# An antibody Fv against a Bacteroidota antibiotic biosynthesis monooxygenase

A tryptophan on a helix marks this site on an antibiotic biosynthesis monooxygenase from Bacteroidota. Around it lie a phenylalanine, several basic side chains and a run of glutamates.

Target: MIRIVKMTFKTEMIDQFIEVFEGAKPKIEALPGCSKVDLIQEINDPRIIMTQSIWESPEALEEYRHSELFKSTWAKTKILFDDKPQAWSLEKIR

Starting Fv: VH: QVQLVQSGAEVKKPGASVKVSCKAFGYTFTEYDMHWVRQAPGQGLEWVGWINPIRGKTNYAQKFQGRVTMTRDTSISTAYMELSRLRSDDTAVYYCARYDPDDEDNQIWGQGTMVTVSS VL: DIQMTQSPSSVSASVGDRVTIACRASESIYGNLNWYQQRPGKAPQLLIYANNLLLSGVPSRFSGSGSGTDFTLTINSLQPEDFATYYCQQDYSLPYTFGGGTKLEIK

The two are predicted to dock like this:
């Protein structure tokens, strides 16, 4: 299962977000059911950054979303936003 | 339409227990946390706790620890809050609220359940 | 627990006025501050999250500012529907806690 979270950051906060992500990435990837977490960025608007994460199941994702790791990481991240985020839980179909 | 519908008003004696229900409509119940917030008459808002509907994991405010139990039945998309050893200062409207940890824009509140504790 | 202190407890104002409401946290919550509006007999409604991000459908006359421990809700050009009670709330750490509320009354 693929999880996409789209975020829009204040331009001056992009570097601070990358620092927060770099601190969290190895901890998230060490969780049961997570295999990878990457950042991808919009090529025309650098304020738009998405996390792409791979989870073995929806249950594994929900356990992460309720963890102290998620809550602390999100609390540091959402204060950097310039617009509301969006998220999708996706299945590869081709 | 997305909504939360709570059980009706309750009148209880001190020392009794109350169990309030919150039924979800129009969305996948297991994708969102359920929070409980209360408001005594003429007073402000007080967070009671939350439940993760998938595993039933809970977190309660310290004030309610040992007296509150939050549960859910995913087969009927319903969350419950039970408060025991009721006191007169537990008289309040009890709200359930759907929260998305990733997006605060997805908040939906129930209509509230009045619980009156009187001797 | 993080204590949230709101001031004033009530304010009287007229349609068209500019109103500010203050909220102080007992320790830094950085920008993890939400503002709610509650009309009499209704459930609270989230207006602003993460200090300054307006929810969809919230008029631009509402704004949030501040950081760390000191936060302000501002309502520019007050409208009749804005007479309600306003609560700040921190979601930085559990338990989440609310301010005591500010009742905005018509003058």
């Amino acid at each position: 299962m693929i999880r996409i979270v789209k975020m829009t950051f204040k331009t001056e906060m992009i570097d601070q977000f990358i620092e927060v992500f770099e601190g969290a990435k190895p901890k998230i990837e060490a969780l049961p059911g997570c295999s990878k977490v990457d950042l991808i960025q919009e090529i025309n608007d650098p304020r738009i950054i998405m996390t792409q994460s791979i989870w073995e199941s929806p249950e594994a994702l929900e356990e992460y979303r309720h963890s102290e790791l998620f809550k602390s990481t999100w609390a540091k991240t959402k204060i950097l936003f310039d617009d509301k985020p969006q998220a999708w839980s996706l299945e590869k179909i081709r | 339409q997305v909504q939360l519908v709570q059980s009706g008003a309750e009148v209880k004696k001190p020392g009794a227990s109350v169990k309030v229900s919150c039924k979800a409509f129009g969305y996948t119940f297991t994708e969102y946390d359920m929070h409980w917030v209360r408001q005594a008459p003429g007073q402000g808002l007080e967070w009671v706790g939350w439940i993760n509907p998938i595993r039933g994991k809970t977190n309660y405010a310290q004030k309610f620890q040992g007296r509150v139990t939050m549960t859910r039945d995913t087969s009927i998309s319903t969350a419950y809050m039970e408060l025991s050893r009721l006191r007169s200062d537990d008289t309040a409207v009890y709200y359930c609220a759907r929260y998305d940890p990733d997006d605060e824009d997805n908040q939906i509140w129930g209509q509230g359940t009045m619980v009156t504790v009187s001797s | 627990d993080i204590q949230m202190t709101q001031s004033p407890s009530s304010v009287s104002a007229s349609v068209g006025d500019r109103v500010t409401i203050a909220c102080r946290a007992s320790e830094s919550i950085y920008g993890n501050l939400n503002w709610y509006q509650q009309r009499p007999g209704k459930a609270p409604q989230l207006l602003i999250y993460a200090n300054n991000l307006l929810l969809s459908g919230v008029p631009s006359r509402f704004s949030g500012s501040g950081s760390g421990t000191d936060f302000t809700l501002t309502i520019n050009s007050l409208q009749p529907e804005d007479f309600a009670t306003y609560y700040c709330q921190q979601d930085y750490s559990l338990p989440y806690t609310f301010g005591g509320g500010t009742k905005l009354e018509i003058k």

All structures are computed, and each edit's effect is inferred from the modelled interface, never measured. Numbering is sequential along each chain, without an antibody scheme. Binder residues carry VH or VL, and unprefixed residues are the target's. Each candidate is built on the template, the best design so far.

## VH P101V and VH D102T

In CDR-H3, VH P101 rests on R65 and F70, while VH D102 forms salt bridges with R3 and R65 and touches F70 and W74. With both edits in place, predicted binding is weaker, and the template stands. The valine reaches W74 and the threonine hydrogen-bonds to R65, but both bridges disappear, a plausible cause.

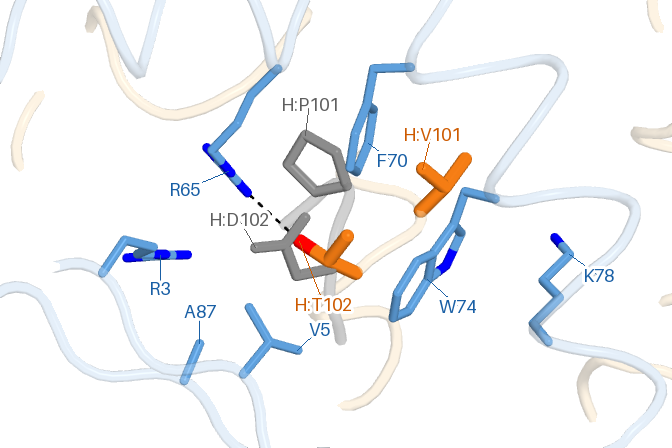
VH P101V and VH D102T near R3, R65, F70 and W74, with old side chains gray, new ones orange and target residues blue. Here and below, any dashes link polar atoms that lie close in one sampled model; the discussion ignores those that don't recur across predictions.

## VH N52T

VH N52, in CDR-H2, lies against H66. The edit is expected to leave the Fv binding about as tightly, and is not kept. Threonine, also small and polar, preserves the contact.

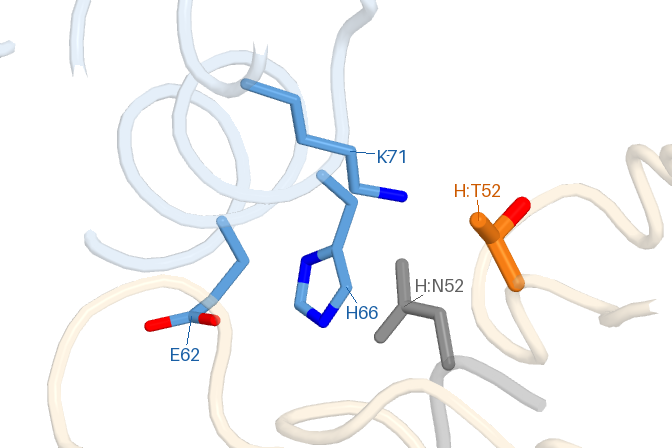
VH N52T beside E62, H66 and K71.

## VH I54L and VL G31R

VH I54 in CDR-H2 contacts E62, and VL G31 in CDR-L1 grazes I79. Applied to the template, the pair is predicted to disfavor binding and is dropped. Leucine retains E62 and arginine settles on I79, but VL N32 loses its packing against A75, as does VL A50 against K78. The bulky arginine may displace these neighbors.

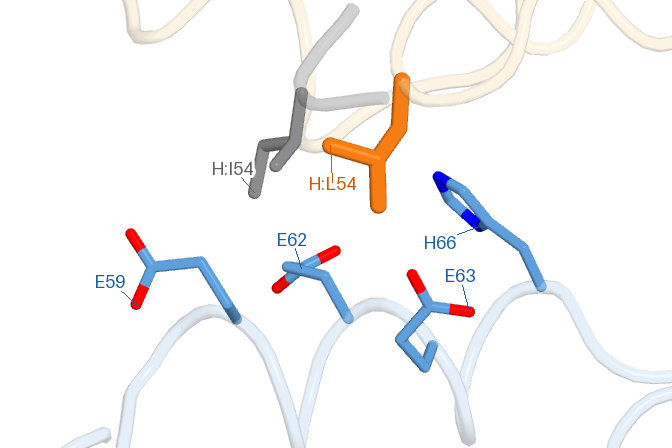
VH I54L near E59, E62, E63 and H66.

## VL L55A

VL L55, in CDR-L2, makes no lasting target contact. The computed verdict is neutral, so the template stays. Alanine is equally detached, which probably explains the result, although VH E104 gains contacts with W74 and K78.

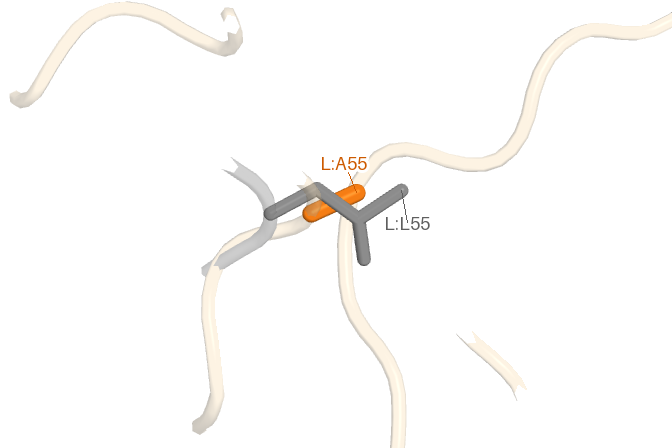
VL L55A, with no target residue close enough to draw.

## VH I54Y and VL N52R

VH I54 touches E62, and VL N52 in CDR-L2 brushes K10. For predicted binding, the pair is inconsequential and is set aside. Tyrosine contacts E59, arginine brings like charge near K10, and VH D105 and VL S56 lose polar links to K84. The contacts do not explain why this costs so little.

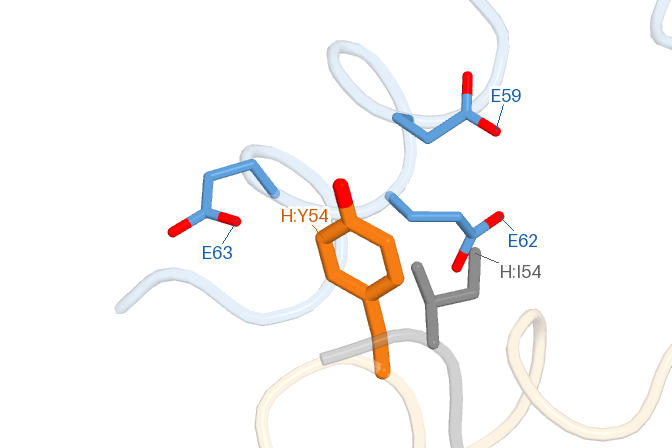
VH I54Y beside E59, E62 and E63.

## VL Y49D

The framework residue VL Y49 skims K84 and P85. Modelled binding after the edit is worse than the template's, so tyrosine stays. Aspartate gains a salt bridge to K78, but VH P101 loses packing against R65, and VH D102 against F70. The ring may help position CDR-H3.

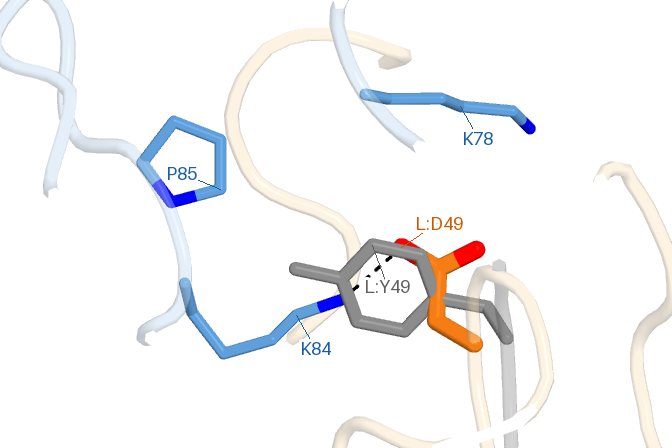
VL Y49D near K78, K84 and P85.

## VH D102E and VL N52T

VH D102 pairs with R3 and R65 beside F70 and W74, while VL N52 hardly reaches K10. With these edits, predicted binding is stronger, and this candidate becomes the template.

Both new residues keep their predecessors' partners. Elsewhere, gains include a hydrogen bond from VL N32 to K78, and losses include VH R55's packing against E63. Glutamate's extra methylene may let it reach the arginines more comfortably, though neither edit is tested alone.

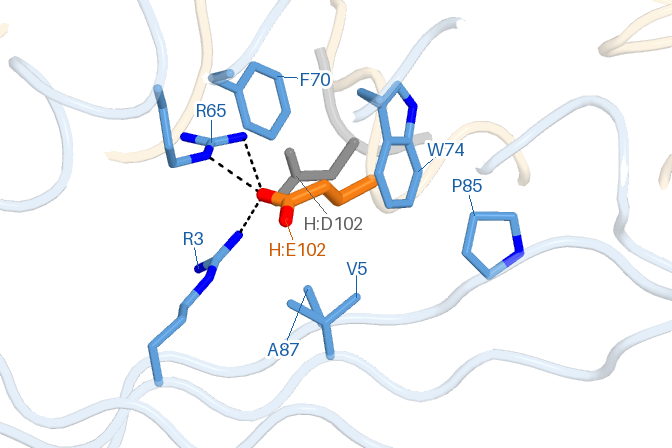
VH D102E among R3, V5, R65, F70 and W74.

## VH R55I

VH R55, in CDR-H2, forms a salt bridge with E63. The edit is expected to leave the Fv binding more tightly, and is carried forward. Isoleucine lies across E59, E62 and E63, while VH N52 gains contact with E62 and VH K57 hydrogen-bonds to the H66 backbone. Glutamates have nonpolar stems, and covering them may be worth more than an exposed ion pair.

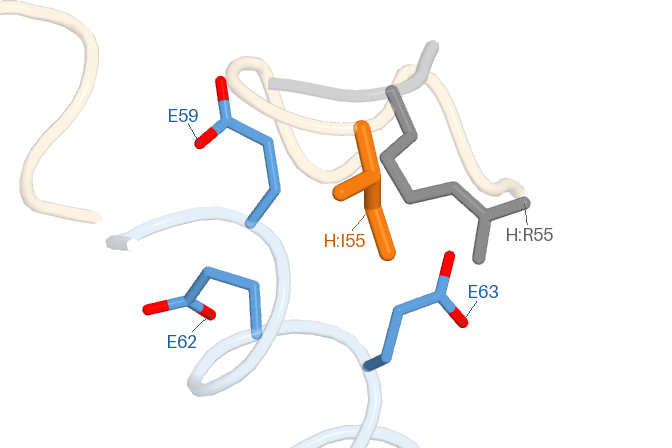
VH R55I beside E59, E62 and E63.

## VL L54P and VL S56P

Both CDR-L2 residues lightly touch K84. The prolines disfavor binding in the model and are discarded. VL P56 presses against K84, while VL P54 has no steady partner. Proline restricts the backbone and removes an amide hydrogen, which may strain this loop.

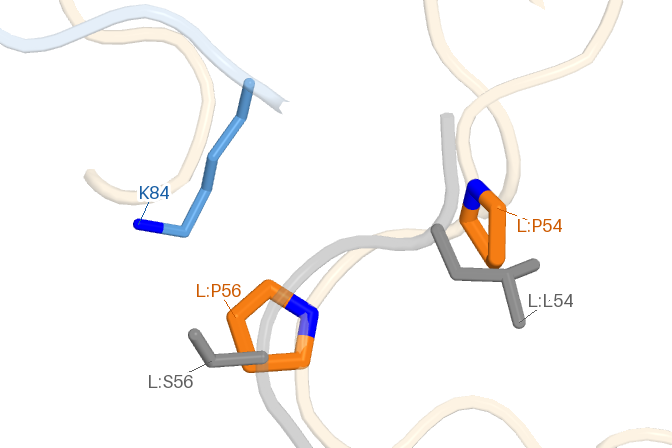
VL L54P and VL S56P near K84.

## VH I55L, VH P101Y and VH E102I

VH I55 covers the glutamate patch, and VH P101 contacts F70 and W74. VH E102 bridges R3 and R65, touches V5, F70 and W74, and shares a backbone hydrogen bond with Q86. The computed verdict is strongly unfavorable, and the template stands.

Leucine loses E59, and tyrosine keeps the proline's contacts. Isoleucine packs broadly but gives up both salt bridges and the Q86 bond. Leaving the arginines without that acid is probably costly, though the three effects cannot be separated.

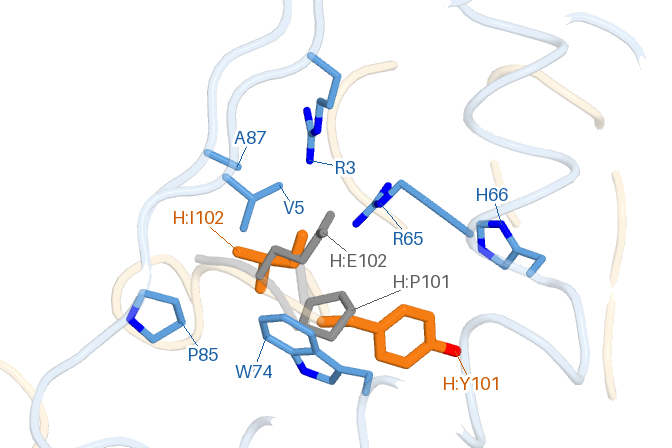
VH P101Y and VH E102I near R3, R65, H66 and W74.

## VH I55N, VH P101Y and VL G31I

The outgoing residues meet the glutamate patch, the F70 and W74 pair and, faintly, I79, respectively. For predicted binding, the combination is very harmful and is rejected. The Fv cannot be placed reliably on the target, so contacts offer no explanation.

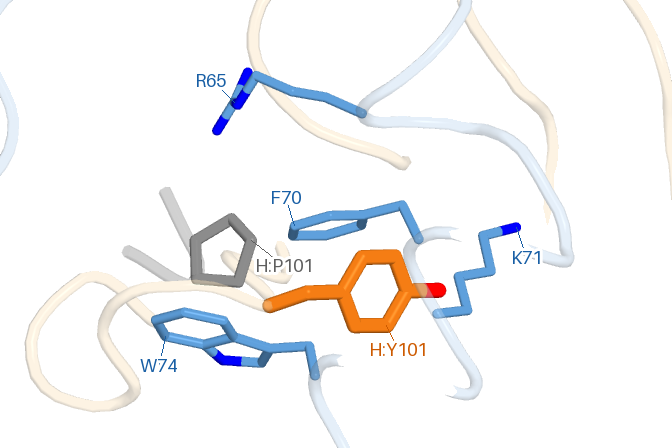
VH P101Y with R65, F70, K71 and W74.

## VH E102Y and VH D103I

VH E102 holds R3 and R65, while its neighbor VH D103 just reaches P85 and Q86. Modelled binding after these edits is far worse, and neither is kept. Tyrosine lies against R65, F70 and W74, and isoleucine against A87, but the salt bridges and the Q86 backbone bond vanish. Bulk again seems a poor substitute for charge.

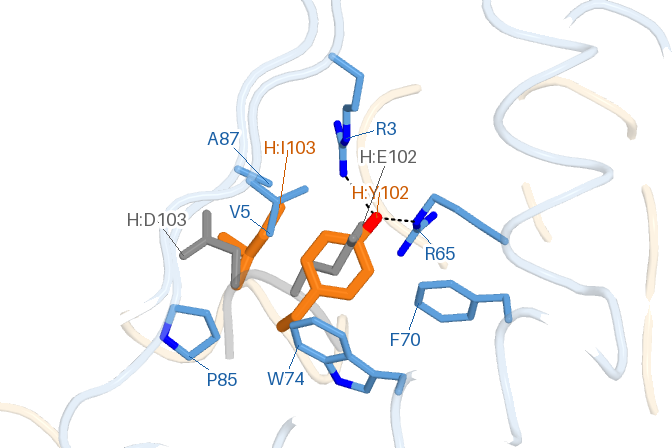
VH E102Y and VH D103I near R3, R65, F70, W74 and A87.

## VH I54L, VL S93D and VL L94Y

VH I54 now contacts P58, E59 and E62. In CDR-L3, VL S93 has no steady partner and VL L94 grazes K71. With all three edits in place, predicted binding is stronger, giving a new template.

Aspartate forms a salt bridge with K71 and tyrosine rests against the same lysine, while leucine keeps P58 and E59. Engaging K71 through both charge and packing is the likeliest benefit, though no edit is isolated.

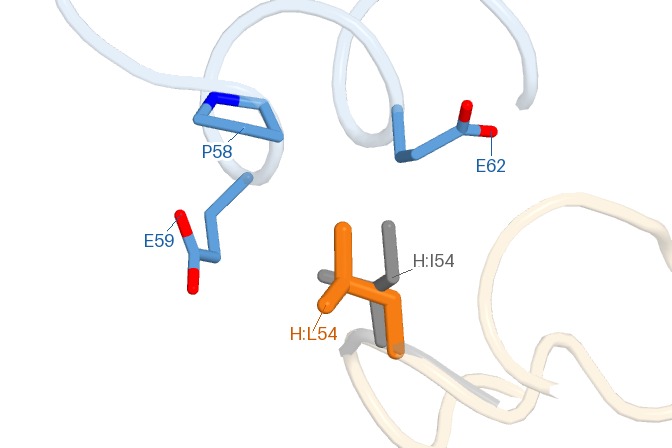
VH I54L beside P58, E59 and E62.

## VL N32R

VL N32, in CDR-L1, hydrogen-bonds to the A75 backbone and nestles against A75 and K78. The edit is predicted to disfavor binding heavily, so asparagine stays. Arginine touches K71 and A75 without that bond, and the Fv shifts. Despite new contacts elsewhere, VH D33 and VH N52 lose packing against H66. The longer side chain probably does not fit.

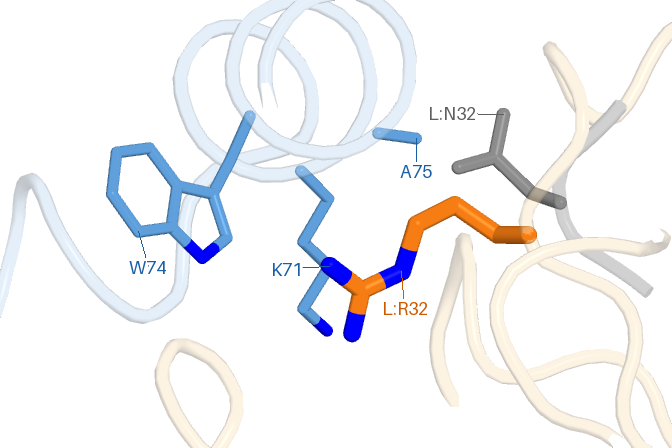
VL N32R near K71, W74 and A75, with the old binder overlaid on the new pose.

## VH N52S and VL Y30E

VH N52 hydrogen-bonds to E62 and contacts H66, while VL Y30 in CDR-L1 brushes I79. The computed verdict is neutral, and the template is unchanged. Serine loses H66 but keeps the E62 bond, which may suffice, and glutamate only skirts A75 and I79.

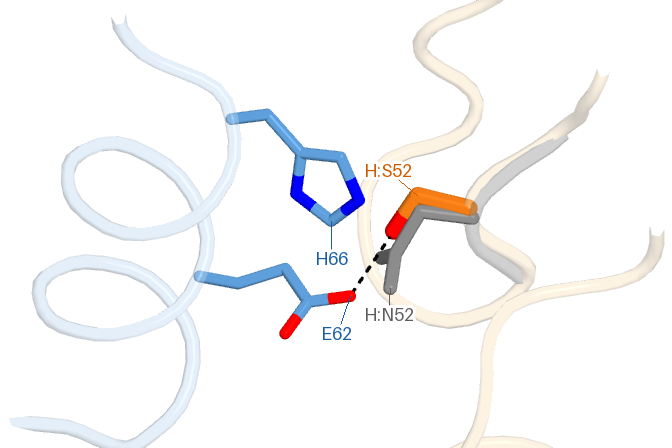
VH N52S beside E62 and H66.

## What the target asks of a binder

The best design carries VH I54L, VH R55I, VH D102E, VL N52T, VL S93D and VL L94Y. Its interface is confidently modelled, and its predicted binding is far better than the starting Fv's.

Final Fv: VH: QVQLVQSGAEVKKPGASVKVSCKAFGYTFTEYDMHWVRQAPGQGLEWVGWINPLIGKTNYAQKFQGRVTMTRDTSISTAYMELSRLRSDDTAVYYCARYDPEDEDNQIWGQGTMVTVSS VL: DIQMTQSPSSVSASVGDRVTIACRASESIYGNLNWYQQRPGKAPQLLIYANTLLLSGVPSRFSGSGSGTDFTLTINSLQPEDFATYYCQQDYDYPYTFGGGTKLEIK

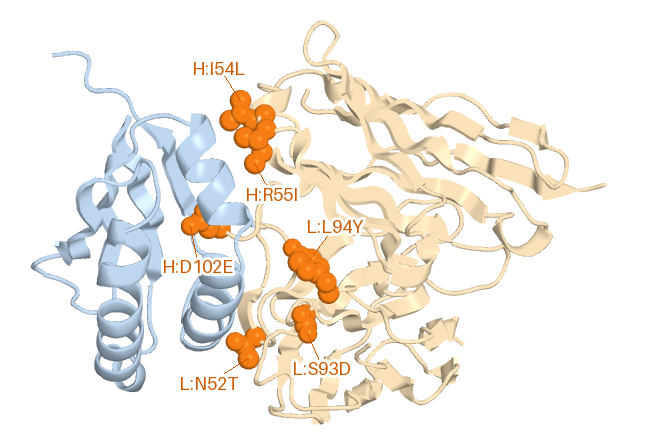
The final complex, with the target pale blue, the binder pale orange and side chains that differ from the start as orange spheres.

The predictions favor an acid at VH 102, probably best a glutamate, that pairs with R3 and R65 while lying against F70 and W74. Further acids at VH 100, VL 91 and VL 93 meet R65, K78 and K71, respectively, with a tyrosine at VL 94 flanking K71. Over the target's glutamates, they prefer isoleucine to arginine at VH 55, beside a hydrophobic VH 54. Small polar residues are tolerated at VH 52.

They disfavor arginine at VL 32 and aspartate at VL 49. Less certainly, because those edits come in groups, they argue against removing the VH 102 charge, replacing VH P101, enlarging VL G31 or adding prolines to CDR-L2.